# Designing a minibinder against a B30.2/SPRY domain

The target is a B30.2/SPRY domain-containing protein from Euteleosteomorpha.

Target sequence: PTPISFLLLLNSAKIPILLQAKVYFCELEVDMNSVNRKLRLSDNDSRFSVGQEEQPYPDHPHRFQQCWQLMCRNAVTGRCYWEVEWKGGVLISLSYKGIGRRGNREDCRFGRNDQSWALECSDVFGLSAWHVNRETNIPPLSNSQRIGVFLDFLAGTLSFYCTSSETLVHLHTFSTTFTEPVYPGFGLWTGASVSLSLLTNSGKQTP

Starting binder sequence: QSTLEMITDIYEKLSKKLSELGEEELKKQALAVYKEYYALVEDAENAGNEDLVEKNYKEFRVAFYDIHDDAQDNVAKRSN

Computed backbone of the complex, before any changes:
Amino acid sequence: PTPISFLLLLNSAKIPILLQAKVYFCELEVDMNSVNRKLRLSDNDSRFSVGQEEQPYPDHPHRFQQCWQLMCRNAVTGRCYWEVEWKGGVLISLSYKGIGRRGNREDCRFGRNDQSWALECSDVFGLSAWHVNRETNIPPLSNSQRIGVFLDFLAGTLSFYCTSSETLVHLHTFSTTFTEPVYPGFGLWTGASVSLSLLTNSGKQTP
Amino acid sequence: QSTLEMITDIYEKLSKKLSELGEEELKKQALAVYKEYYALVEDAENAGNEDLVEKNYKEFRVAFYDIHDDAQDNVAKRSN
């Protein structure tokens, strides 16, 4: 290996893309009033899992009553990037606030309606993109269970990536016109979990 | 990975989950759907009809997602 080979790795398109995504990193905060009672939060509200017992969350009009889902409190705007790690079967989503909260299927489930867009990550079905109840299956990729999400609100794009140390592998991009504020959301199957990554100088972005 | 291998892999994974959840009726349903689509995909492949292979694969996925969703609904009811 030569010094030129090392420099080319450092200046690859993958490195500039990864740096650009980290510049736009957004911290997410859960809306506790949205959380379905089967979902537990741990690790300073950065990890979501399915509990055996219903949690004693108070009644609220915004709480998902049947879908094991939650939403974040603040809309994401401009250009925002965040990362999640998943296990089992999960939905990693962006949604309008007006998504249904009481139903079990299409009107409430992320990706199954015109209110939401989702990447489904499944240990059974693999990766799929969902909008308006239509599935686009994403071809097999590495074993990484870390997903990067990039929103460009004004451009109307929502992109998903499989991430590892210094690379982003593109999975899918939704192109649309967002007409309302959009909120990150997460859905979980039995036995599933989601962990949000924190960005630091030497943190979880550099495994 | 061929389409037949993909539907078999999905069937085996879902069948295992259904067993773990005690969902015997949904397991029977999964097996029946699997056998039906295996035959349809195999016939389409033998005929060299790639469009029909893809159509059958997508229908298989829809049917299996429905079974998976039904299993989740049953689990949710038992947890209440």
């Amino acid at each position: 290996p030569t010094p030129i080979s090392f420099l080319l790795l450092l200046n690859s398109a993958k490195i500039p893309i990864l740096l650009q995504a980290k510049v736009y990193f957004c911290e997410l905060e859960v809306d506790m009033n949205s959380v379905n009672r089967k979902l537990r939060l741990s690790d300073n509200d950065s990890r979501f899992s399915v509990g055996q017992e219903e949690q004693p969350y108070p009644d609220h009009p915004h709480r998902f009553q049947q879908c094991w889902q939650l939403m974040c409190r603040n809309a994401v705007t401009g250009r925002c990037y965040w990362e999640v790690e998943w296990k089992g079967g999960v939905l990693i989503s962006l949604s309008y606030k007006g998504i249904g909260r009481r139903g079990n299927r299409e009107d409430c489930r992320f990706g199954r309606n015109d209110q939401s867009w989702a990447l489904e990550c499944s240990d059974v079905f693999g990766l799929s993109a969902w909008h308006v109840n239509r599935e686009t299956n994403i071809p097999p990729l590495s074993n990484s269970q870390r997903i990067g999400v990039f929103l460009d609100f004004l451009a109307g794009t929502l992109s998903f990536y499989c991430t590892s140390s210094e690379t982003l592998v593109h999975l899918h991009t939704f192109s649309t016109t967002f007409t309302e504020p959009v909120y990150p959301g997460f859905g979980l199957w039995t036995g599933a979990s989601v962990s949000l990554s924190l960005l630091t100088n030497s943190g979880k972005q550099t495994p | 990975q061929s389409t037949l291998e993909m539907i078999t892999d999905i069937y085996e994974k879902l069948s295992k989950k259904l067993s773990e959840l005690g969902e015997e009726e949904l397991k029977k349903q999964a097996l029946a759907v699997y056998k039906e689509y295996y035959a349809l995909v195999e016939d389409a492949e033998n005929a060299g009809n790639e469009d029909l292979v893809e159509k059958n694969y997508k229908e298989f996925r829809v049917a299996f997602y429905d079974i998976h969703d039904d299993a989740q609904d049953n689990v949710a009811k038992r947890s209440n």

Every structure and every effect on binding described here is a computational prediction, not a measurement.

## Round 1

With p.Ile10Arg and p.Arg61Phe, the binder ranks far lower than the starting design and has no reliable docked position. Originally, binder Ile10 rests against target Phe125. Binder Arg61 hydrogen bonds to the target's Phe125 backbone and Ser128, forms a salt bridge with Glu135 and touches Asn137. Phenylalanine cannot make those polar bonds, and arginine at 10 puts a charge at a hydrophobic contact, so either could be responsible.

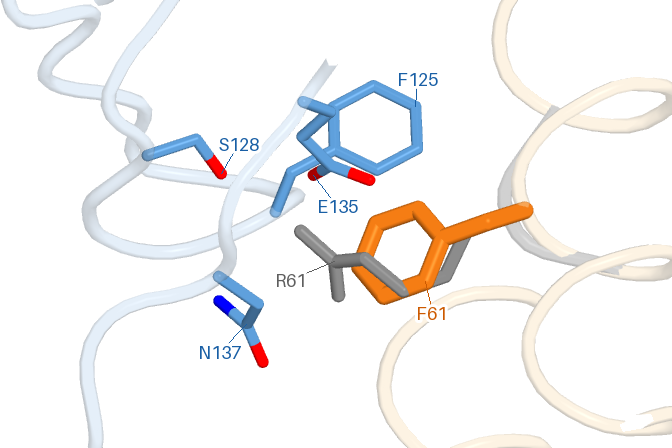
Binder p.Arg61Phe overlaid on the earlier pose near target Phe125, Ser128, Glu135 and Asn137, with the old side chain gray, the new one orange and target residues blue. In every panel, a dashed line is a polar contact in that particular model; a bond that most other predictions lack is treated as absent in the text.

## Round 2

Combining p.Lys13Ala with p.Arg61Tyr also ranks far lower, again without a dependable pose. Alanine shortens the side chain that lay against target Val124, while tyrosine offers a hydroxyl but no positive charge for target Glu135. The starting sequence remains the working design.

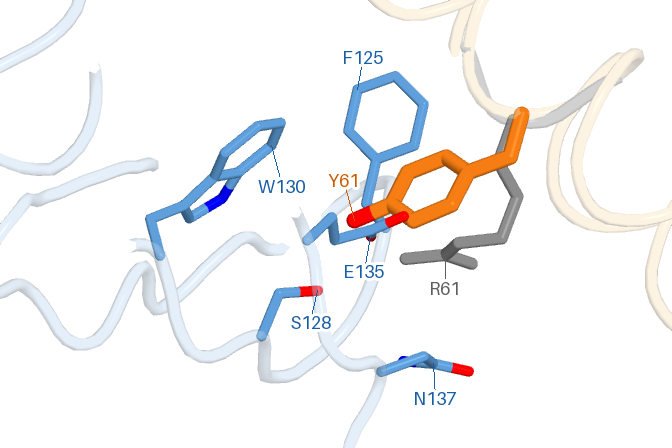
Binder p.Arg61Tyr overlaid on the earlier pose beside target Phe125, Ser128, Trp130 and Glu135.

## Round 3

The pair p.Phe64Met and p.Tyr65His ranks higher and becomes the working design. Binder Met64 keeps the contact with target Phe125. His65 still sits against the target's Glu120, Phe125 and Trp130, giving up Glu135 but adding a hydrogen bond to Glu120. The smaller polar ring may suit this mixed acidic and aromatic patch, although the two substitutions are not separated. Elsewhere, binder Asp69 gains a salt bridge with target Arg112, and binder Ser79 loses its hydrogen bond to target Lys38.

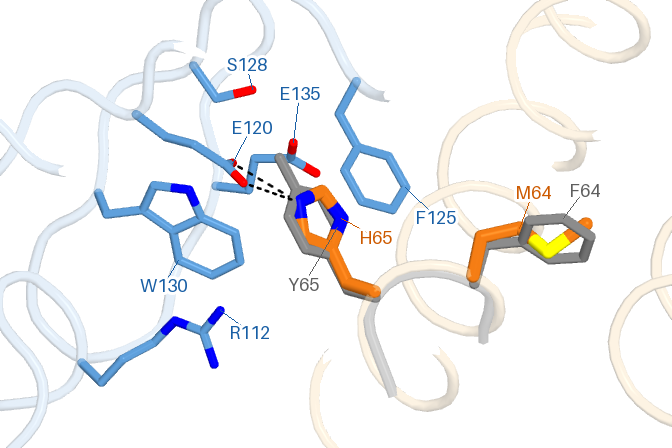
Binder p.Tyr65His and p.Phe64Met near target Glu120, Phe125 and Trp130.

## Round 4

Introducing p.Arg61Leu and p.Gln72Phe ranks far lower than the working design. Binder Leu61 only grazes target Glu135. Phe72 retains glutamine's contacts with target Trp68 and Trp189, but not its hydrogen bonds to the backbone and side chain of target Thr190. Both sites lose polar bonds, which probably explains the drop.

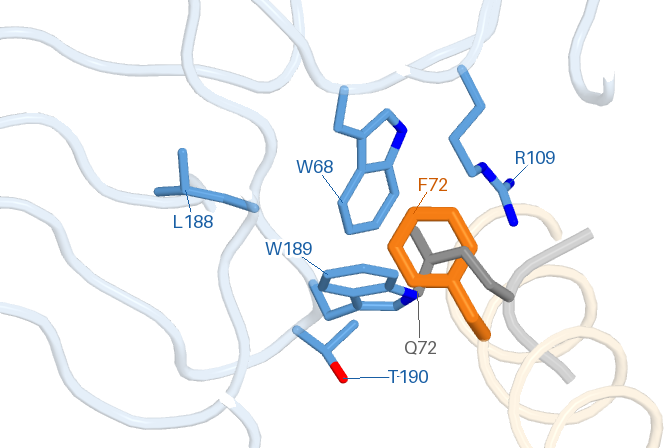
Binder p.Gln72Phe beside target Trp68, Trp189 and Thr190.

## Round 5

A variant carrying p.Arg61Tyr and p.Gln72Ile ranks far lower. Binder Tyr61 lies against the target's Phe125, Trp130 and Glu135, while binder His65 loses touch with Trp130. Ile72 reaches target Trp68 and Trp189 but cannot hydrogen bond to Thr190. Surface contact alone seems a poor replacement for the lost bonds.

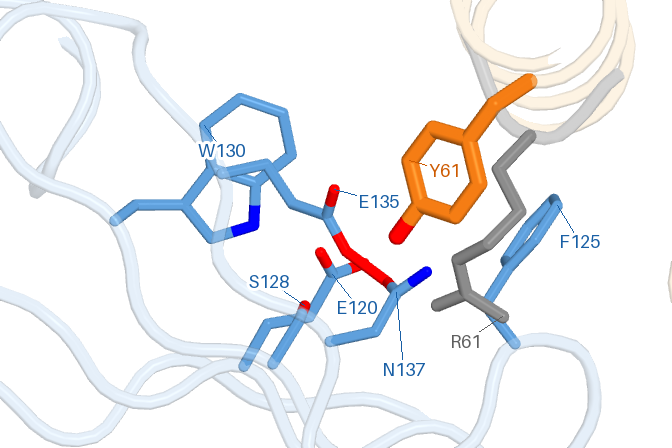
Binder p.Arg61Tyr among target Phe125, Trp130 and Glu135.

## Round 6

With p.Ile10Leu and p.Leu14Arg, the design ranks far lower. Binder Leu10 still meets target Phe125, and Arg14, like the leucine before it, only brushes target Val124, now with a slight touch on Phe125. Binder Lys17 loses its salt bridge to target Asp123. These small changes hardly explain so large a fall, though a charge beside hydrophobic residues may contribute.

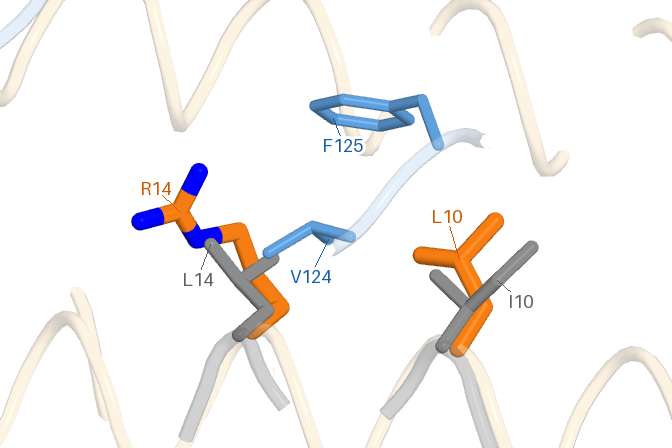
Binder p.Ile10Leu and p.Leu14Arg near target Val124 and Phe125.

## Round 7

Together, p.Lys13Ile and p.Val75Asn rank lower. Binder Ile13 preserves the contact with target Val124, and Asn75 stays against target Trp68 while adding a hydrogen bond to Thr190. The contacts give no clear reason for the decline, and an extra hydrogen bond evidently does not guarantee a higher rank.

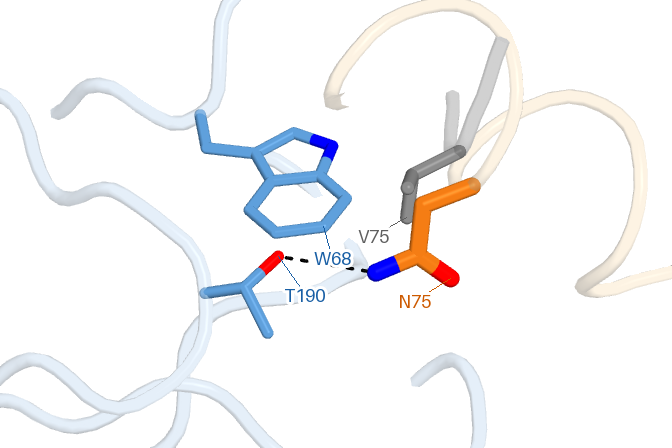
Binder p.Val75Asn beside target Trp68 and Thr190.

## Round 8

The substitutions p.Arg61Pro and p.Val75Ala rank far lower. Binder Pro61 keeps only a faint contact with target Phe125, and proline may also distort the third helix. Ala75 still reaches target Trp68. Binder Asp69 gains a salt bridge to target Arg105, while binder Asp73 loses its hydrogen bond to target Asn104. Losing Arg61's bonds is the likelier cause.

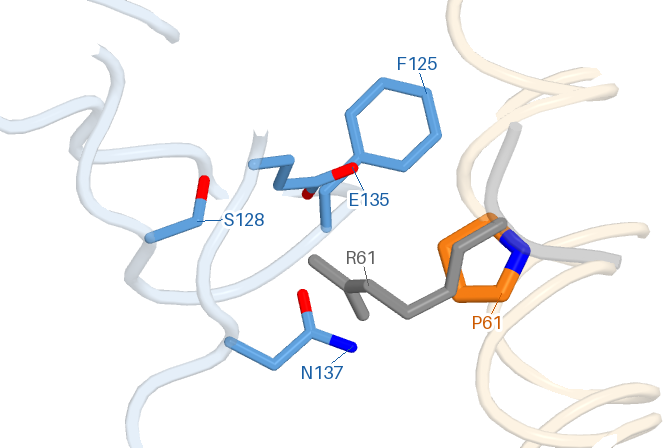
Binder p.Arg61Pro near target Phe125, Ser128, Glu135 and Asn137.

## Round 9

Pairing p.Ile10Val with p.Lys17Arg ranks about level with the working design, which stays as it is. Binder Val10 maintains the Phe125 contact, and binder Leu14 settles against target Val124. Arg17 drops lysine's salt bridge to target Asp123 and only skims Val124 and Thr190, suggesting that this bridge is dispensable.

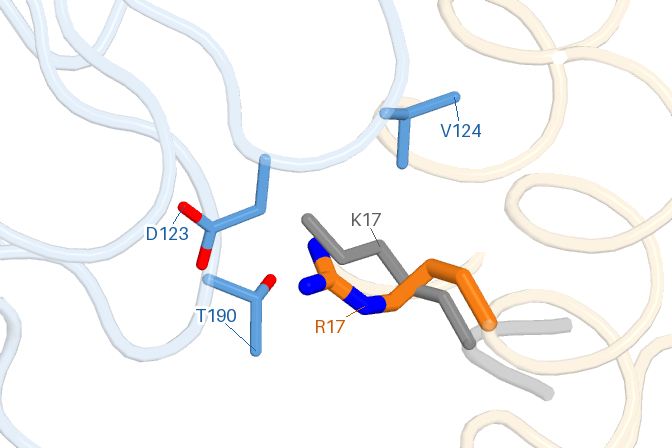
Binder p.Lys17Arg near target Asp123, Val124 and Thr190.

## Round 10

Adding p.Lys17Leu and p.Gln72Glu ranks higher, and both pass into the working design. Binder Leu17 gives up the bridge to target Asp123 and only lightly meets Val124. Glu72 leaves target Trp68 and fits against Trp189 and Thr190, keeping the hydrogen bonds to Thr190's backbone and side chain. A carboxylate is a good acceptor for such bonds and may suit a face bearing several arginines, but neither substitution can be credited alone.

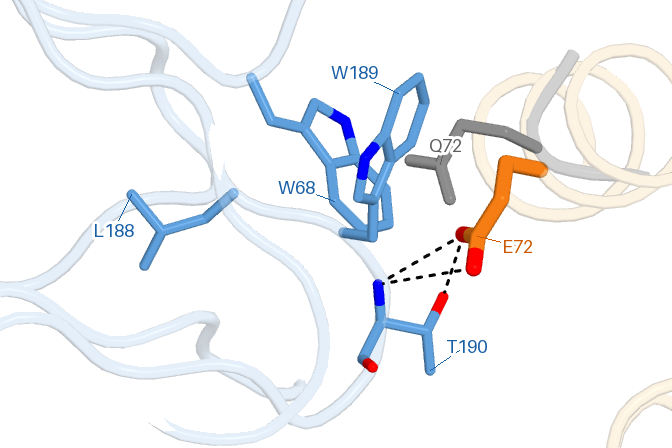
Binder p.Gln72Glu beside target Trp68, Trp189 and Thr190.

## Round 11

Restoring two starting residues with p.His65Tyr and p.Glu72Gln ranks lower. Binder Tyr65 regains contact with target Glu135 but loses the hydrogen bond to Glu120. Gln72 returns to target Trp68 and still bonds to Thr190, while binder Asp73 loses a salt bridge to target Arg109. At least one of His65 and Glu72 therefore appears useful.

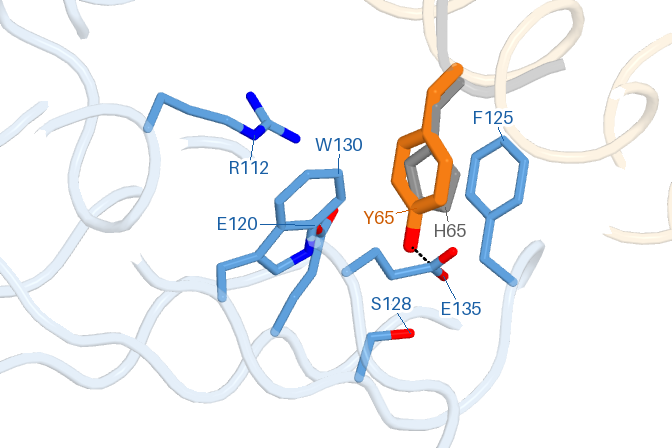
Binder p.His65Tyr near target Glu120, Phe125, Trp130 and Glu135.

## Round 12

With p.Glu72Gln and p.Asp73Glu, the rank is essentially unchanged, and neither is kept. Binder Gln72 bonds to the backbone of target Thr190 but not its side chain. Glu73 loses aspartate's salt bridges to target Arg105 and Arg109, and scarcely reaches Asn104. Binder Asp69 and Asp70 also lose bridges, while binder His68 gains a hydrogen bond to target Trp189. Individual bridges here seem expendable, and tolerance of Gln72 hints that Tyr65 was the costlier reversion in round 11.

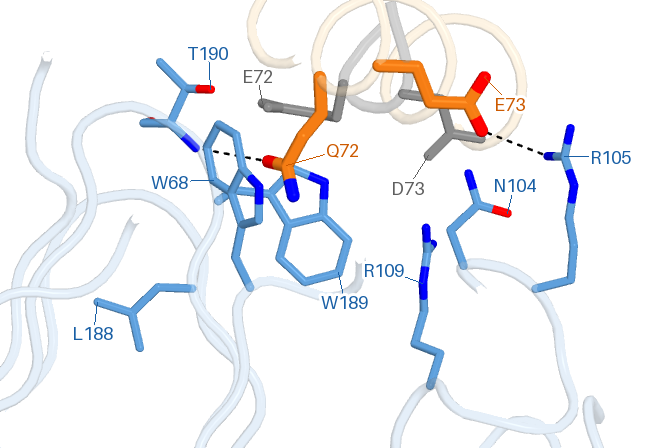
Binder p.Glu72Gln and p.Asp73Glu near target Asn104, Arg105, Arg109, Trp189 and Thr190.

## Round 13

The combination of p.Asp66Pro and p.Glu72Met ranks lower. Binder Met72 stays against target Trp189 and Thr190 without hydrogen bonding, and binder His65 switches its bond from target Glu120 to Glu135. Neither residue at 66 has a stable target contact, but proline could disturb the helix, so both substitutions are suspects.

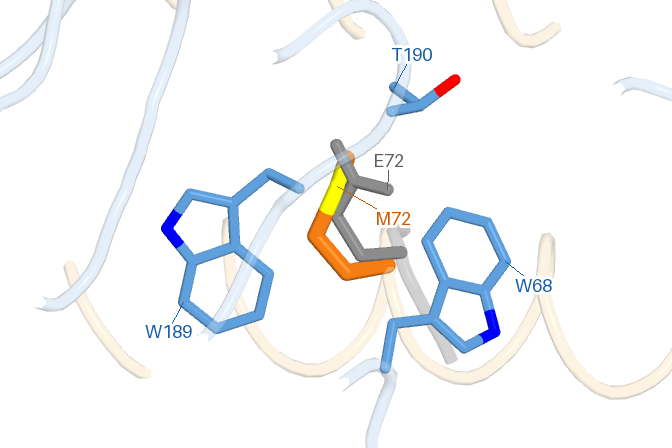
Binder p.Glu72Met beside target Trp68, Trp189 and Thr190.

## Round 14

Making p.Thr8Val and p.Glu45Asp leaves the rank about the same, and the working design stands. These positions, in the binder's first and second helices, make no lasting contact with the target before or after, which fits the neutral result.

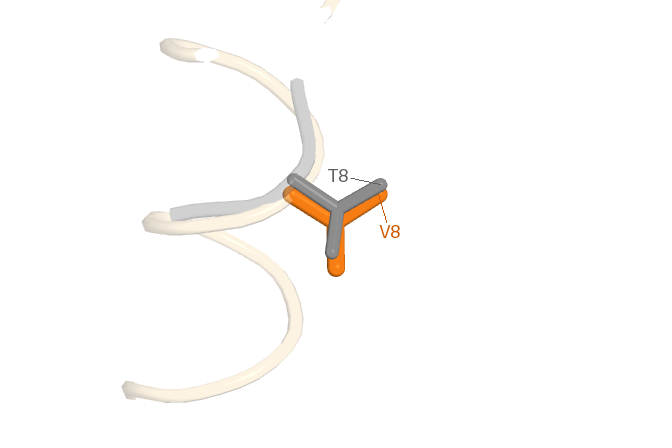
Binder p.Thr8Val, with no target residue close enough to be drawn.

## Round 15

A design with p.Asp69Gln and p.Val75Leu ranks roughly level and is not adopted. Binder Gln69 trades salt bridges with target Arg109 and Arg112 for a hydrogen bond to Arg109 and contact with Trp189. Leu75 reaches target Thr190 as well as Trp68, while binder Leu21 loses its Thr190 contact and binder Glu72 its bond to that side chain. Binder His65 shifts its bond to target Glu135, and binder Arg61 adds one to target Asn137. Gains and losses may simply balance.

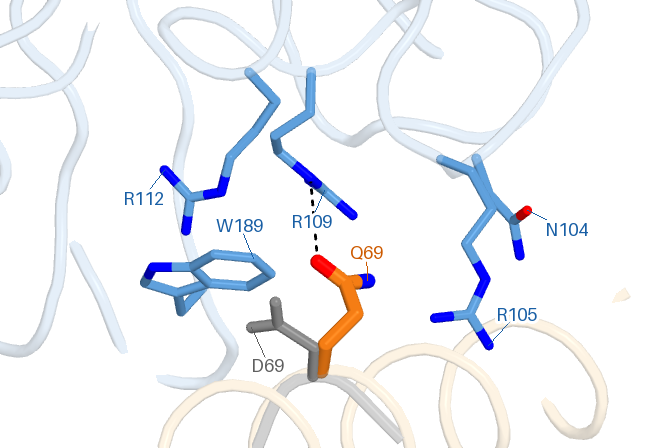
Binder p.Asp69Gln near target Arg109, Arg112 and Trp189.

## Round 16

With p.Arg61Ile and p.His65Asn, the binder ranks far lower. Ile61 touches target Trp130 and Glu135 but makes none of arginine's polar bonds. Asn65 stays against target Phe125 and Trp130, bonding to Arg112 instead of Glu120. The pose shifts, and the binder's Leu21, Asp73 and Val75 all lose contacts, consistent with this region anchoring the whole interface.

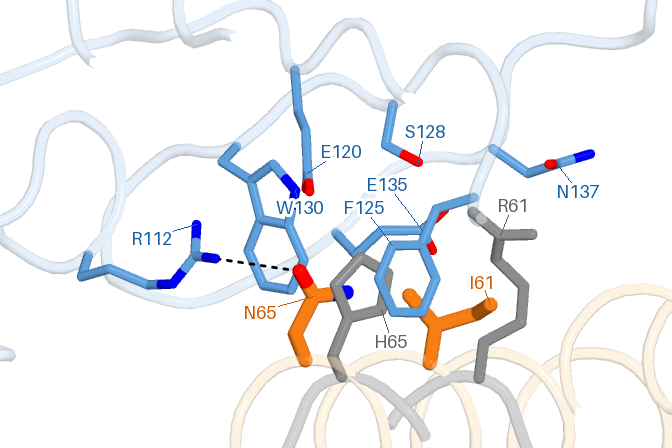
Binder p.His65Asn and p.Arg61Ile near target Arg112, Glu120, Phe125, Trp130 and Glu135.

## Round 17

The pair p.Leu14Lys and p.Leu21Phe ranks lower. Binder Lys14 makes fuller contact with target Val124 than leucine did, and Phe21 keeps the contact with target Thr190. The contacts do not explain the decline, although both positively charged replacements for Leu14 have appeared in lower-ranking variants.

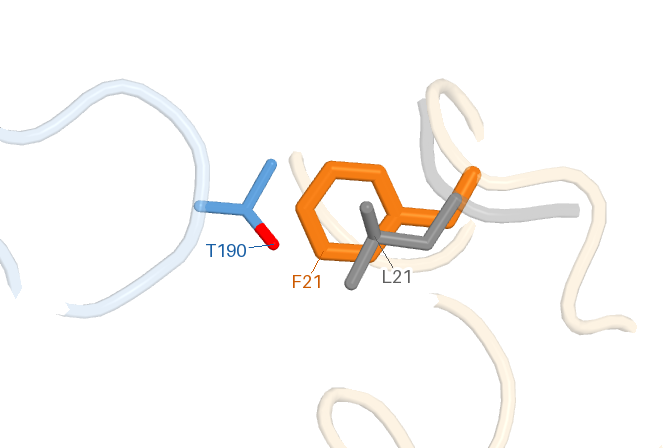
Binder p.Leu21Phe beside target Thr190.

## Round 18

Combining p.Tyr57Arg and p.Arg61Glu ranks far lower. Binder Arg57 only grazes target Asn137, as tyrosine did. Glu61 replaces a salt bridge with a like charge next to target Glu135, so repulsion probably compounds the lost hydrogen bonds. Binder Asp69 swaps its bridge to target Arg112 for one to Arg105, and binder Asp73 loses its bridge to target Arg109.

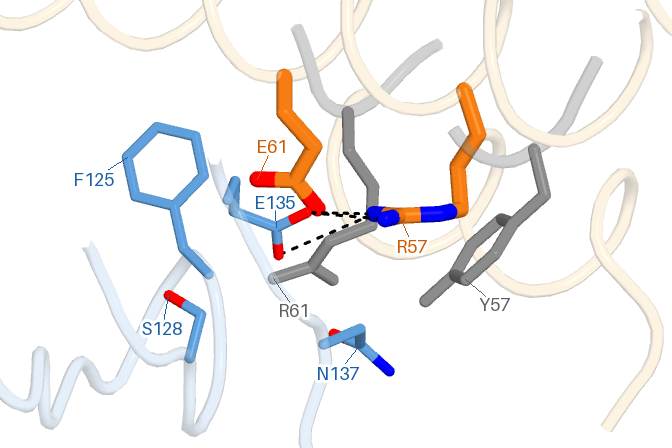
Binder p.Tyr57Arg and p.Arg61Glu near target Phe125, Ser128, Glu135 and Asn137.

## What this target wants from a binder

The best design is the one from round 10, carrying p.Lys17Leu, p.Phe64Met, p.Tyr65His and p.Gln72Glu. It ranks far higher than the start and has a confidently predicted interface.

Final binder sequence: QSTLEMITDIYEKLSKLLSELGEEELKKQALAVYKEYYALVEDAENAGNEDLVEKNYKEFRVAMHDIHDDAEDNVAKRSN

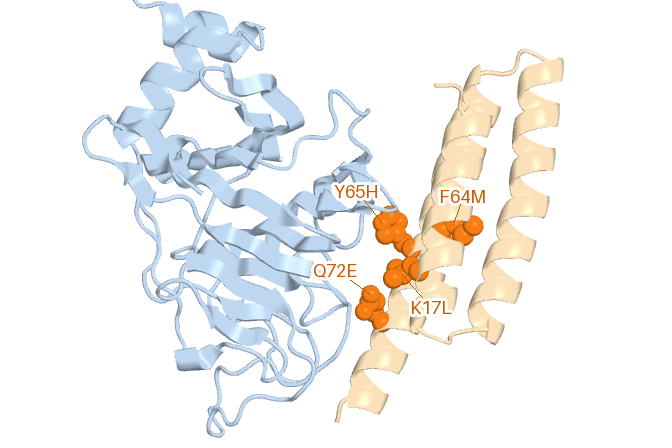
The final complex, with the target pale blue, the binder pale orange and side chains that differ from the start as orange spheres.

The predictions favor an interface carried mainly by the binder's third helix. Arginine at 61 is the clearest preference, combining a positive charge for target Glu135 with hydrogen bonds to Ser128 and the Phe125 backbone. Every variant replacing it ranks far lower, although each also carries another substitution.

Around target Phe125, the favored binder residues are Ile10 (valine appears tolerated), Met64, His68 and His65, which can also bond to a nearby target glutamate. Position 72 suits glutamate or glutamine, able to hydrogen bond to the backbone of target Thr190. The binder's Asp69, Asp70 and Asp73 complement the target's Arg105, Arg109 and Arg112, though no single bridge looks essential. At the edges, binder Lys13 meets target Val124, Leu21 meets Thr190, and Val75 and Ala76 meet Trp68.

The predictions argue against replacing Arg61 and, more tentatively, against hydrophobic residues at 72, positive charges at 10 or 14, and proline within the third helix.